Shaping a nanobody against a mycobacterial polyketide cyclase

The target is a polyketide cyclase from Mycobacterium, or possibly one domain of it. The site is mostly helical and joins stretches from near both ends of the chain, with hydrophobic side chains lying beside charged ones.

Target sequence: MILTADRQIAASPAAVWELLVDLDAWPKWGPTIRGARLDEPHTELGLHATGMVQTSLLVSAPFEVTEFDPGRSWAWKVAGVPATRHRVDPVGDGARVSMSVPWWAAPYLTVCSIAVRRIDAMLTGA

Starting nanobody: DVQLQESGGGLVQAGGSLRLSCAASGSISSLVAVGWWRQAPGKEREFVARIIARRYTSLADSVKGRFTISIDSAENTLALQMNRLKPEDTAVYYCFASDSTGYWGQGTQVTVSS

A model of the two together, with the target as the first chain:
């Protein structure tokens, strides 16, 4: 069972996607993320890319990208545990951004709801 | 909070050019998205141009090929170069910037006479 937070945004799917895959943007829309970096030789997010994420709890954890559909979705494991799945879909001239978690991580859905609202604000001022 | 101040607006004849600038109270490099929106009389505010992550540029279809958005790191300003202006470009132009939330300038009037 998968739980999803989503939001329709008056911006192109490509604009939303760029925020989802730019590690420097993650702390701006992700309220539990303080920073992230990719391990060399990776220069951009992609399938099986690895790196480190620093959480708001002052804990750095390794991550690995486990799904990557360019321009559409990606998902990861953090410290070996399946984490969020991120998706963008075209809707008219705009987009729908979605963030999903497993049912046992239901409290994290609030974090995902904040994240999608921040992405909207970052692109449209909403 | 980031404070934004636009400048460079004015009256110009159709076919002319203007360059808008937006000064930010904090470093523009710390912002995720910066851009320009405009609002014509009796219309809703509409998107004009945006730079995401200092590298991903988007422009509205109505201004592609005529407007250029850029960041001047030395001056810590966002610029909008507007060429081949048309009367339908007449609007108040707003600077927009965001980190986790959005910030708006007060706006600058651009008037294009035919």

All structures and binding effects here are computed predictions, not laboratory measurements. Residues are numbered sequentially along each chain, not by an antibody scheme. Each mutant is built on, and compared with, the best design so far, called the reference.

The first mutant changes Phe96 to Asn and Ser100 to Asp in the binder's CDR3 loop. Phe96 rests against the target's Met122, Thr124 and Gly125, while Ser100 hydrogen-bonds to the backbone of target Lys28. Predicted affinity falls. The mutant cannot be placed reliably, so its contacts are unknown, though losing an aromatic ring beside methionine may contribute.

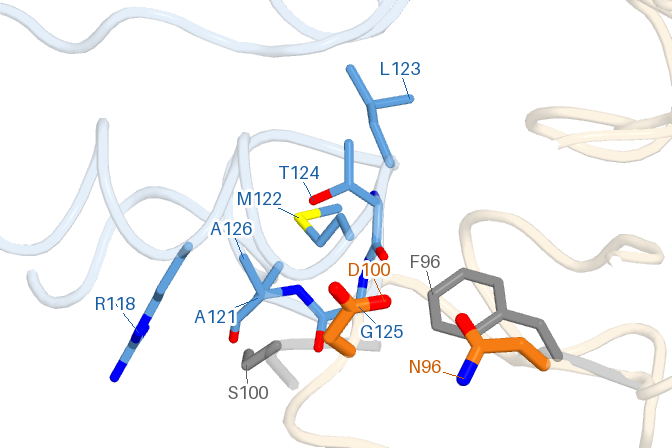
Phe96 to Asn and Ser100 to Asp are overlaid on the reference pose, with old side chains gray, new ones orange, and target residues, including Met122 and Thr124, blue. Each close-up shows one of several predicted models, with close polar atoms joined by dashes; the text goes by what most predictions agree on, which may be fewer bonds.

Next, Asp99 to Leu alters a CDR3 residue that lies against target Lys28. This is expected to be a much weaker binder. No dependable pose emerges, but a negative charge plausibly suits the lysine better than a hydrocarbon does.

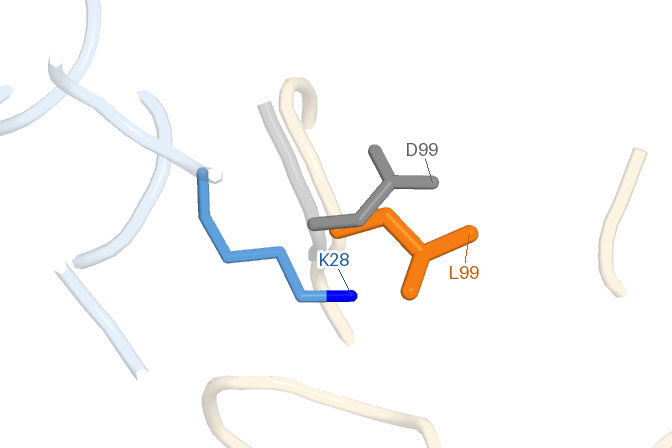
Asp99 to Leu is shown beside target Lys28.

Tyr56 to Lys in CDR2 comes with Ser100 to Trp. The tyrosine touches and hydrogen-bonds to target Glu18, and the serine bonds to the target's Lys28 backbone. Predicted affinity falls sharply. The binding geometry is uncertain. Lysine might seem a natural partner for glutamate, but the pair removes existing hydrogen-bonding groups, which may matter more.

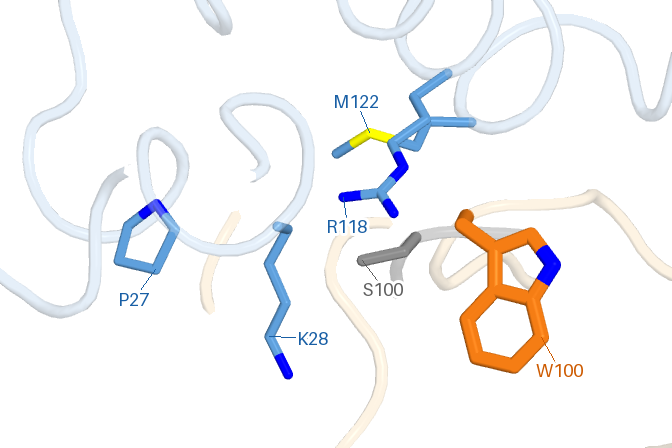
Ser100 to Trp appears with target Pro27, Lys28, Arg118 and Met122.

Another mutant combines Arg50 to Tyr in CDR2 with Gly102 to Met in CDR3. Arg50 leans on target Leu123 and hydrogen-bonds to its backbone, while Gly102 only grazes target Ala121. The result is a large fall in predicted affinity. Without a trustworthy pose, this mutant cannot tell us which change is responsible.

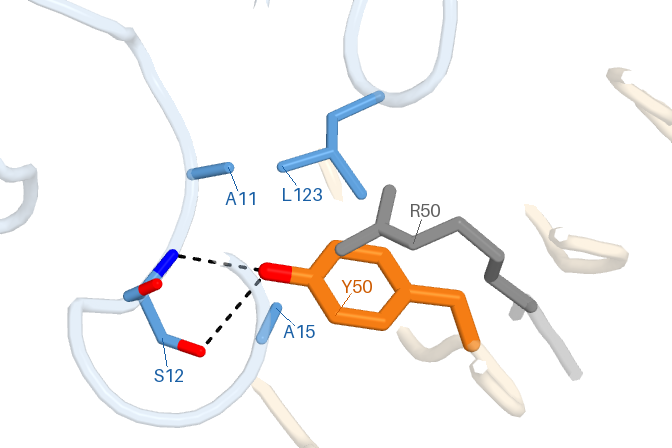
Arg50 to Tyr is drawn near target Ala11, Ser12, Ala15 and Leu123.

Asp99 to Ala and Ser100 to Leu replace CDR3 neighbors that both meet target Lys28, the first by close contact and the second through a hydrogen bond to its backbone. Much weaker binding is predicted. The new contacts are unresolved, but stripping the polar groups from beside a lysine is a possible cause.

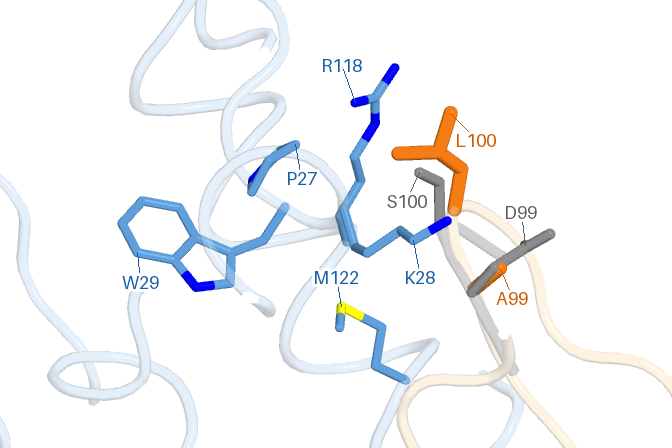
Asp99 to Ala and Ser100 to Leu are overlaid on the reference pose near target Pro27, Lys28 and Trp29.

Ile52 to Gln in CDR2 is paired with Ser98 to Phe in CDR3. Ile52 sits on a hydrophobic patch formed by the target's Ala15, Leu19 and Leu123. Ser98 touches target Met122 and hydrogen-bonds to its backbone. Predicted affinity drops steeply, and the complex has no reliable arrangement. A polar amide may suit the patch poorly, and phenylalanine lacks serine's hydroxyl.

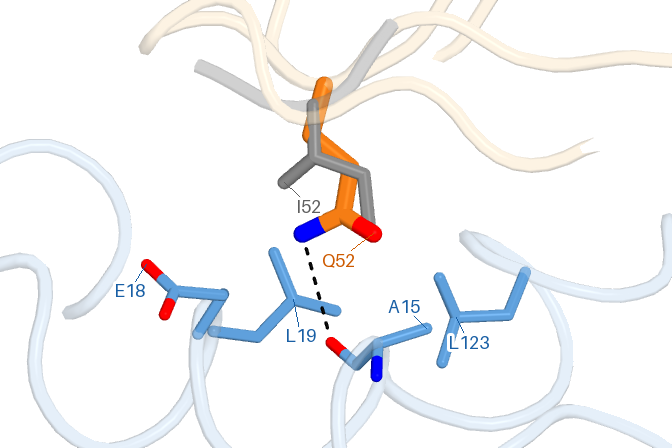
Ile52 to Gln is shown among target Ala15, Glu18, Leu19 and Leu123.

In CDR1, Ala33 to Leu enlarges a residue that just brushes target Met122. The mutant is expected to be a far weaker binder. Its placement is unclear, so it is only a guess that leucine reaches too far for the available space.

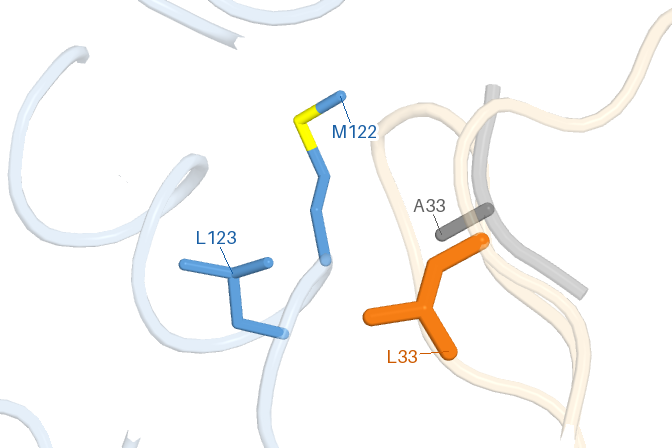
Ala33 to Leu appears beside target Met122 and Leu123.

The next mutant takes Ile52 to Arg and Gly102 to Leu, replacing the isoleucine on the hydrophobic patch and the glycine near target Ala121. Predicted affinity falls. There is no firm pose to inspect, though putting a charge against the target's leucines is probably costly.

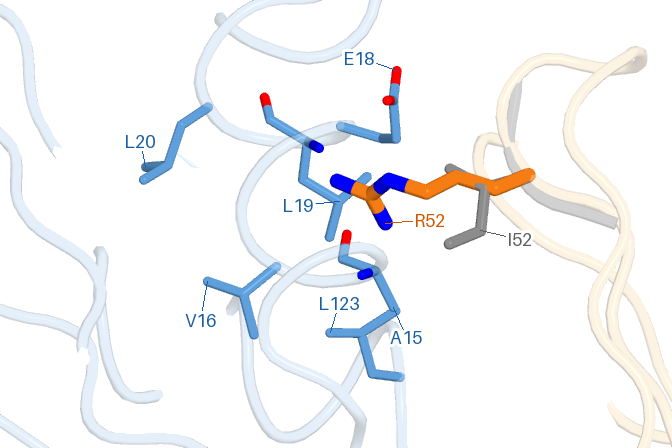
Ile52 to Arg is overlaid on the reference pose near target Ala15, Glu18, Leu19 and Leu123.

Ile52 to Asp and Ser98 to Lys alter the same patch contact and the hydrogen bond to the target's Met122 backbone. Predicted affinity falls a long way, with no convincing pose. Either charged group might have to shed its surrounding water without finding a partner in return.

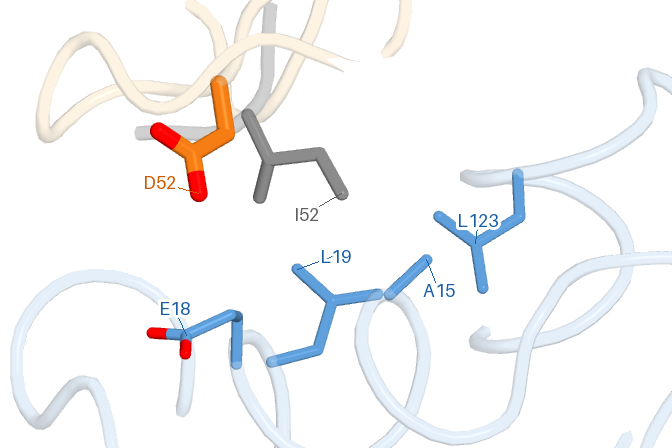
Ile52 to Asp is laid onto the reference pose beside target Ala15, Glu18, Leu19 and Leu123.

Gly102 to Met now appears alone, at the position that skims target Ala121. A much weaker binder is expected. No reliable contacts are available to explain why. Since this change is harmful by itself, its earlier pairing says little about Arg50 to Tyr.

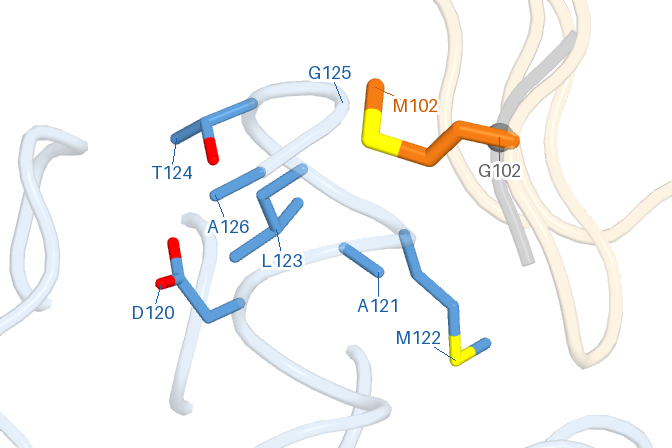
Gly102 to Met is overlaid on the reference pose near target Ala121, Met122 and Gly125.

Ala33 to Val comes with Ser100 to Arg. The alanine lightly touches target Met122, and the serine hydrogen-bonds to the target's Lys28 backbone. Predicted affinity rises sharply, and this mutant becomes the reference. Val33 makes glancing contact with target Leu19, Met122 and Leu123, while Arg100 lies against Lys28 despite their shared positive charge. Compact valine may fit where leucine does not, although the credit cannot be divided between the changes.

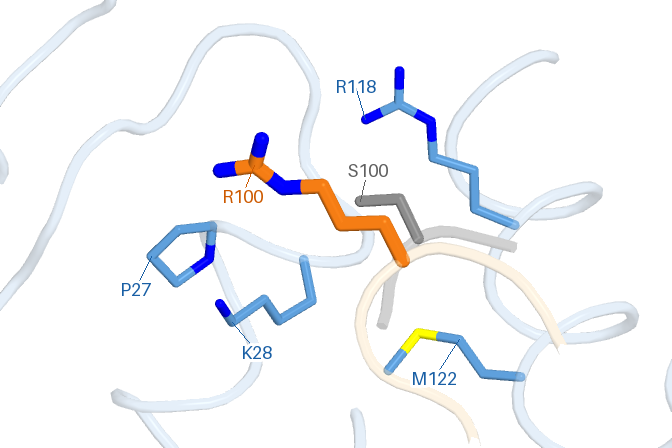
Ser100 to Arg is shown with target Pro27, Lys28, Arg118 and Met122.

On this background, Gly102 to Gln adds a side chain where glycine scarcely reaches target Ala121. The mutant is expected to be a stronger binder, and the change is kept. Gln102 settles against Ala121, and the binder's Arg100 gains a hydrogen bond to the backbone of target Pro27. Both may help. Methionine is similar in size, so its different result may reflect polarity or the earlier background.

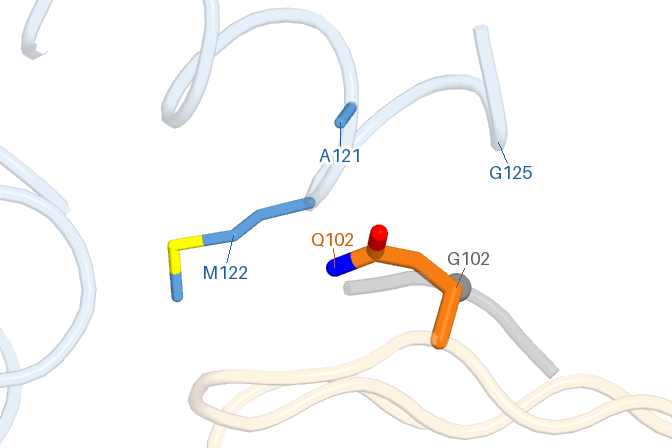
Gly102 to Gln appears beside target Ala121, Met122 and Gly125.

In CDR2, Ala53 to Ser accompanies Ser58 to Asp. Ala53 grazes target Asp22, and Ser58 has no consistent target contact. Predicted affinity rises, so both changes join the reference. Ser53 now presses against Asp22 and hydrogen-bonds to it, while Asp58 only brushes target Ser12 and Ala15. A hydroxyl facing a carboxylate is an appealing explanation, but neither change is tested alone.

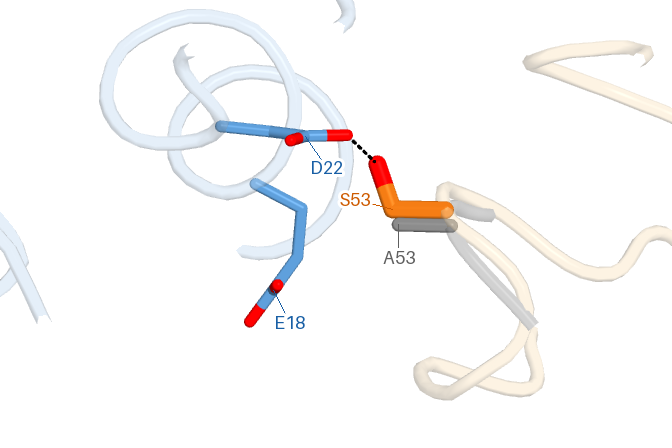
Ala53 to Ser is drawn with target Glu18 and Asp22.

Phe96 to Met and Ser98 to Leu follow in CDR3. Phe96 currently contacts target Met122 and Gly125, and Ser98 touches Met122 and bonds to its backbone. Predicted affinity falls steeply. Met96 hardly reaches Met122, and Leu98 touches it without the hydrogen bond. Elsewhere, binder Arg50 gains contact with target Leu123 and binder Tyr56 bonds to target Ser12, but Ile52 and Gln102 lose touch with the target's Glu18 and Ala121, respectively. Hydrophobicity alone seems a poor substitute for the ring and hydroxyl.

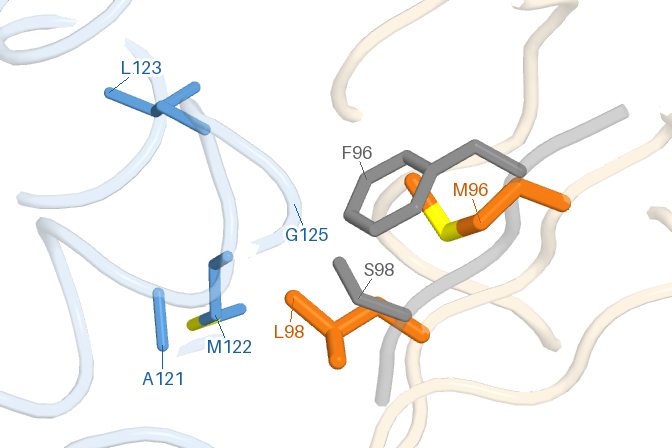
Phe96 to Met and Ser98 to Leu are shown with target Ala121, Met122, Leu123 and Gly125.

Arg100 to Gly replaces a binder residue that bonds to the target's Pro27 backbone but also sits near the positive charge of target Arg118. Predicted affinity is about the same, and the reference keeps arginine. Gly100 skims target Lys28 and Met122. The binder's Val32 and Asp99 lose their close fit with Lys28, and its Ser98 loses the bond to Met122. Relief from charge repulsion may offset these losses. The result hints that Val33 matters more than Arg100 in their joint gain, without proving it.

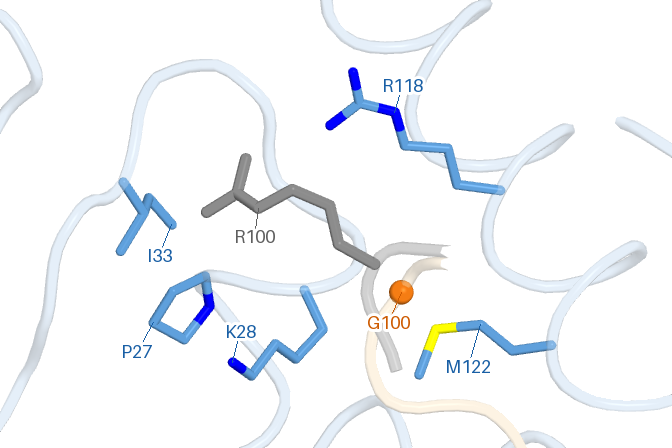
Arg100 to Gly appears near target Pro27, Lys28, Arg118 and Met122.

Val32 to Pro in CDR1 is combined with Ser98 to Met. Val32 nestles against target Ala25, Lys28 and Met122, while Ser98 touches Met122 and bonds to its backbone. This mutant is expected to bind far more weakly. Pro32 keeps valine's partners, and Met98 meets target Ala121 and Met122 with no hydrogen bond. Binder Val33 closes on target Leu19, binder Arg54 forms a salt bridge with target Asp24, and binder Gln102 trades Ala121 for a bond to the target's Gly125 backbone. These contacts do not readily explain the fall, though proline may strain its loop or methionine may crowd position 98.

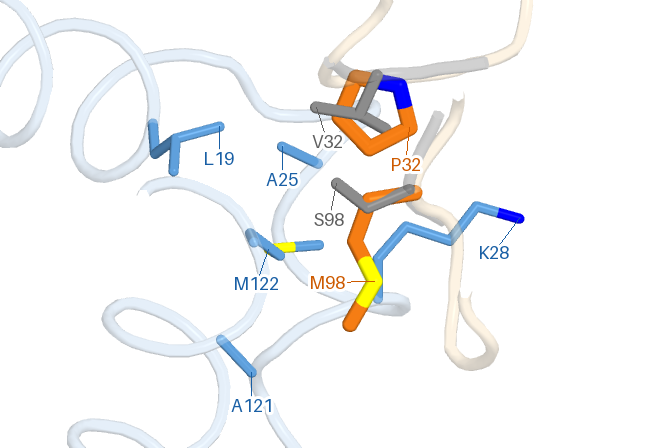
Val32 to Pro and Ser98 to Met are drawn with target Ala25, Lys28, Ala121 and Met122.

Phe96 to Ser and Asp99 to Tyr replace the ring against target Met122 and Gly125 and the aspartate that now forms a salt bridge with target Lys28. Predicted affinity drops greatly. Ser96 makes no lasting contact, and Tyr99 touches Lys28 without pairing charges. The binder's Arg54 gains a salt bridge to target Asp24, its Gln102 shifts from target Ala121 to Gly125, and its Ile52 loses target Leu123. Losing the ring, the Lys28 salt bridge or both probably outweighs the gains.

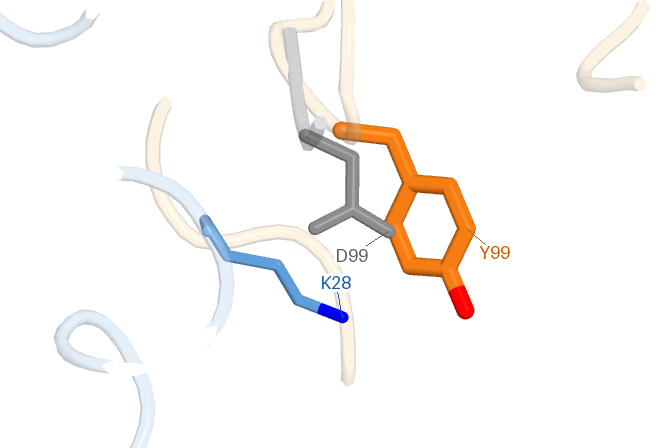
Asp99 to Tyr is shown beside target Lys28.

Gln102 to Ile swaps the CDR3 side chain resting on target Ala121. Predicted affinity is essentially unchanged, so glutamine stays. Ile102 also rests on Ala121, suggesting that the contact matters more than the amide and that polarity alone does not explain methionine's result.

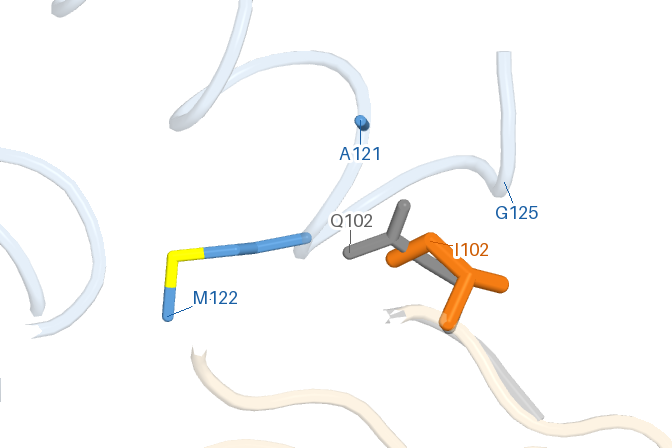
Gln102 to Ile appears with target Ala121, Met122 and Gly125.

The best design overall carries Ala33 to Val, Ala53 to Ser, Ser58 to Asp, Ser100 to Arg and Gly102 to Gln. It has a confidently modelled interface and is expected to be a much stronger binder than the starting nanobody.

Final sequence: DVQLQESGGGLVQAGGSLRLSCAASGSISSLVVVGWWRQAPGKEREFVARIISRRYTDLADSVKGRFTISIDSAENTLALQMNRLKPEDTAVYYCFASDRTQYWGQGTQVTVSS

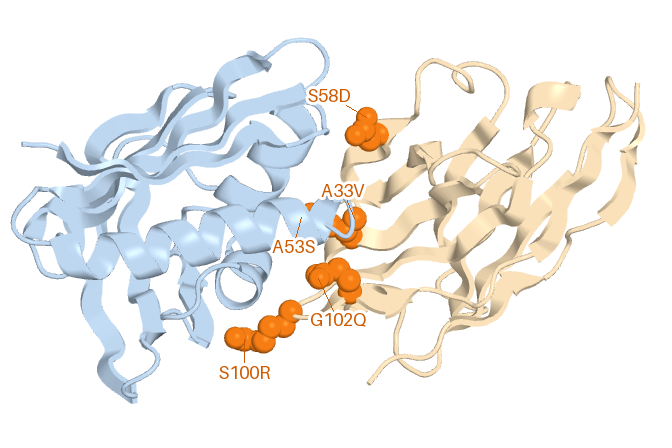
The whole final complex shows the target in pale blue and the binder in pale orange, with side chains that differ from the start as orange spheres.

The predictions favor a binder that covers this target's hydrophobic surface with well-fitted side chains. The binder's Val32, Val33 and aromatic Phe96 gather around target Met122, its Ile52 covers target Ala15, Leu19 and Leu123, and its framework Trp37 meets target Thr124. Polar groups need matching partners: binder Asp99 for target Lys28, binder Ser53 for target Asp22, and binder Arg55, with Tyr56 alongside, for target Glu18. The binder's Arg50 and small Ser98 hydrogen-bond to the target backbone at Leu123 and Met122. In the improved binder, position 100 accepts arginine or glycine, and position 102 accepts glutamine or isoleucine.

The clearest things to avoid are leucine at binder positions 33 or 99 and methionine at 102, each of which sharply lowers the starting design's predicted affinity. On the less direct evidence of paired changes, the predictions also disfavor polar or charged residues at 52, larger side chains at 98 and loss of the ring at 96.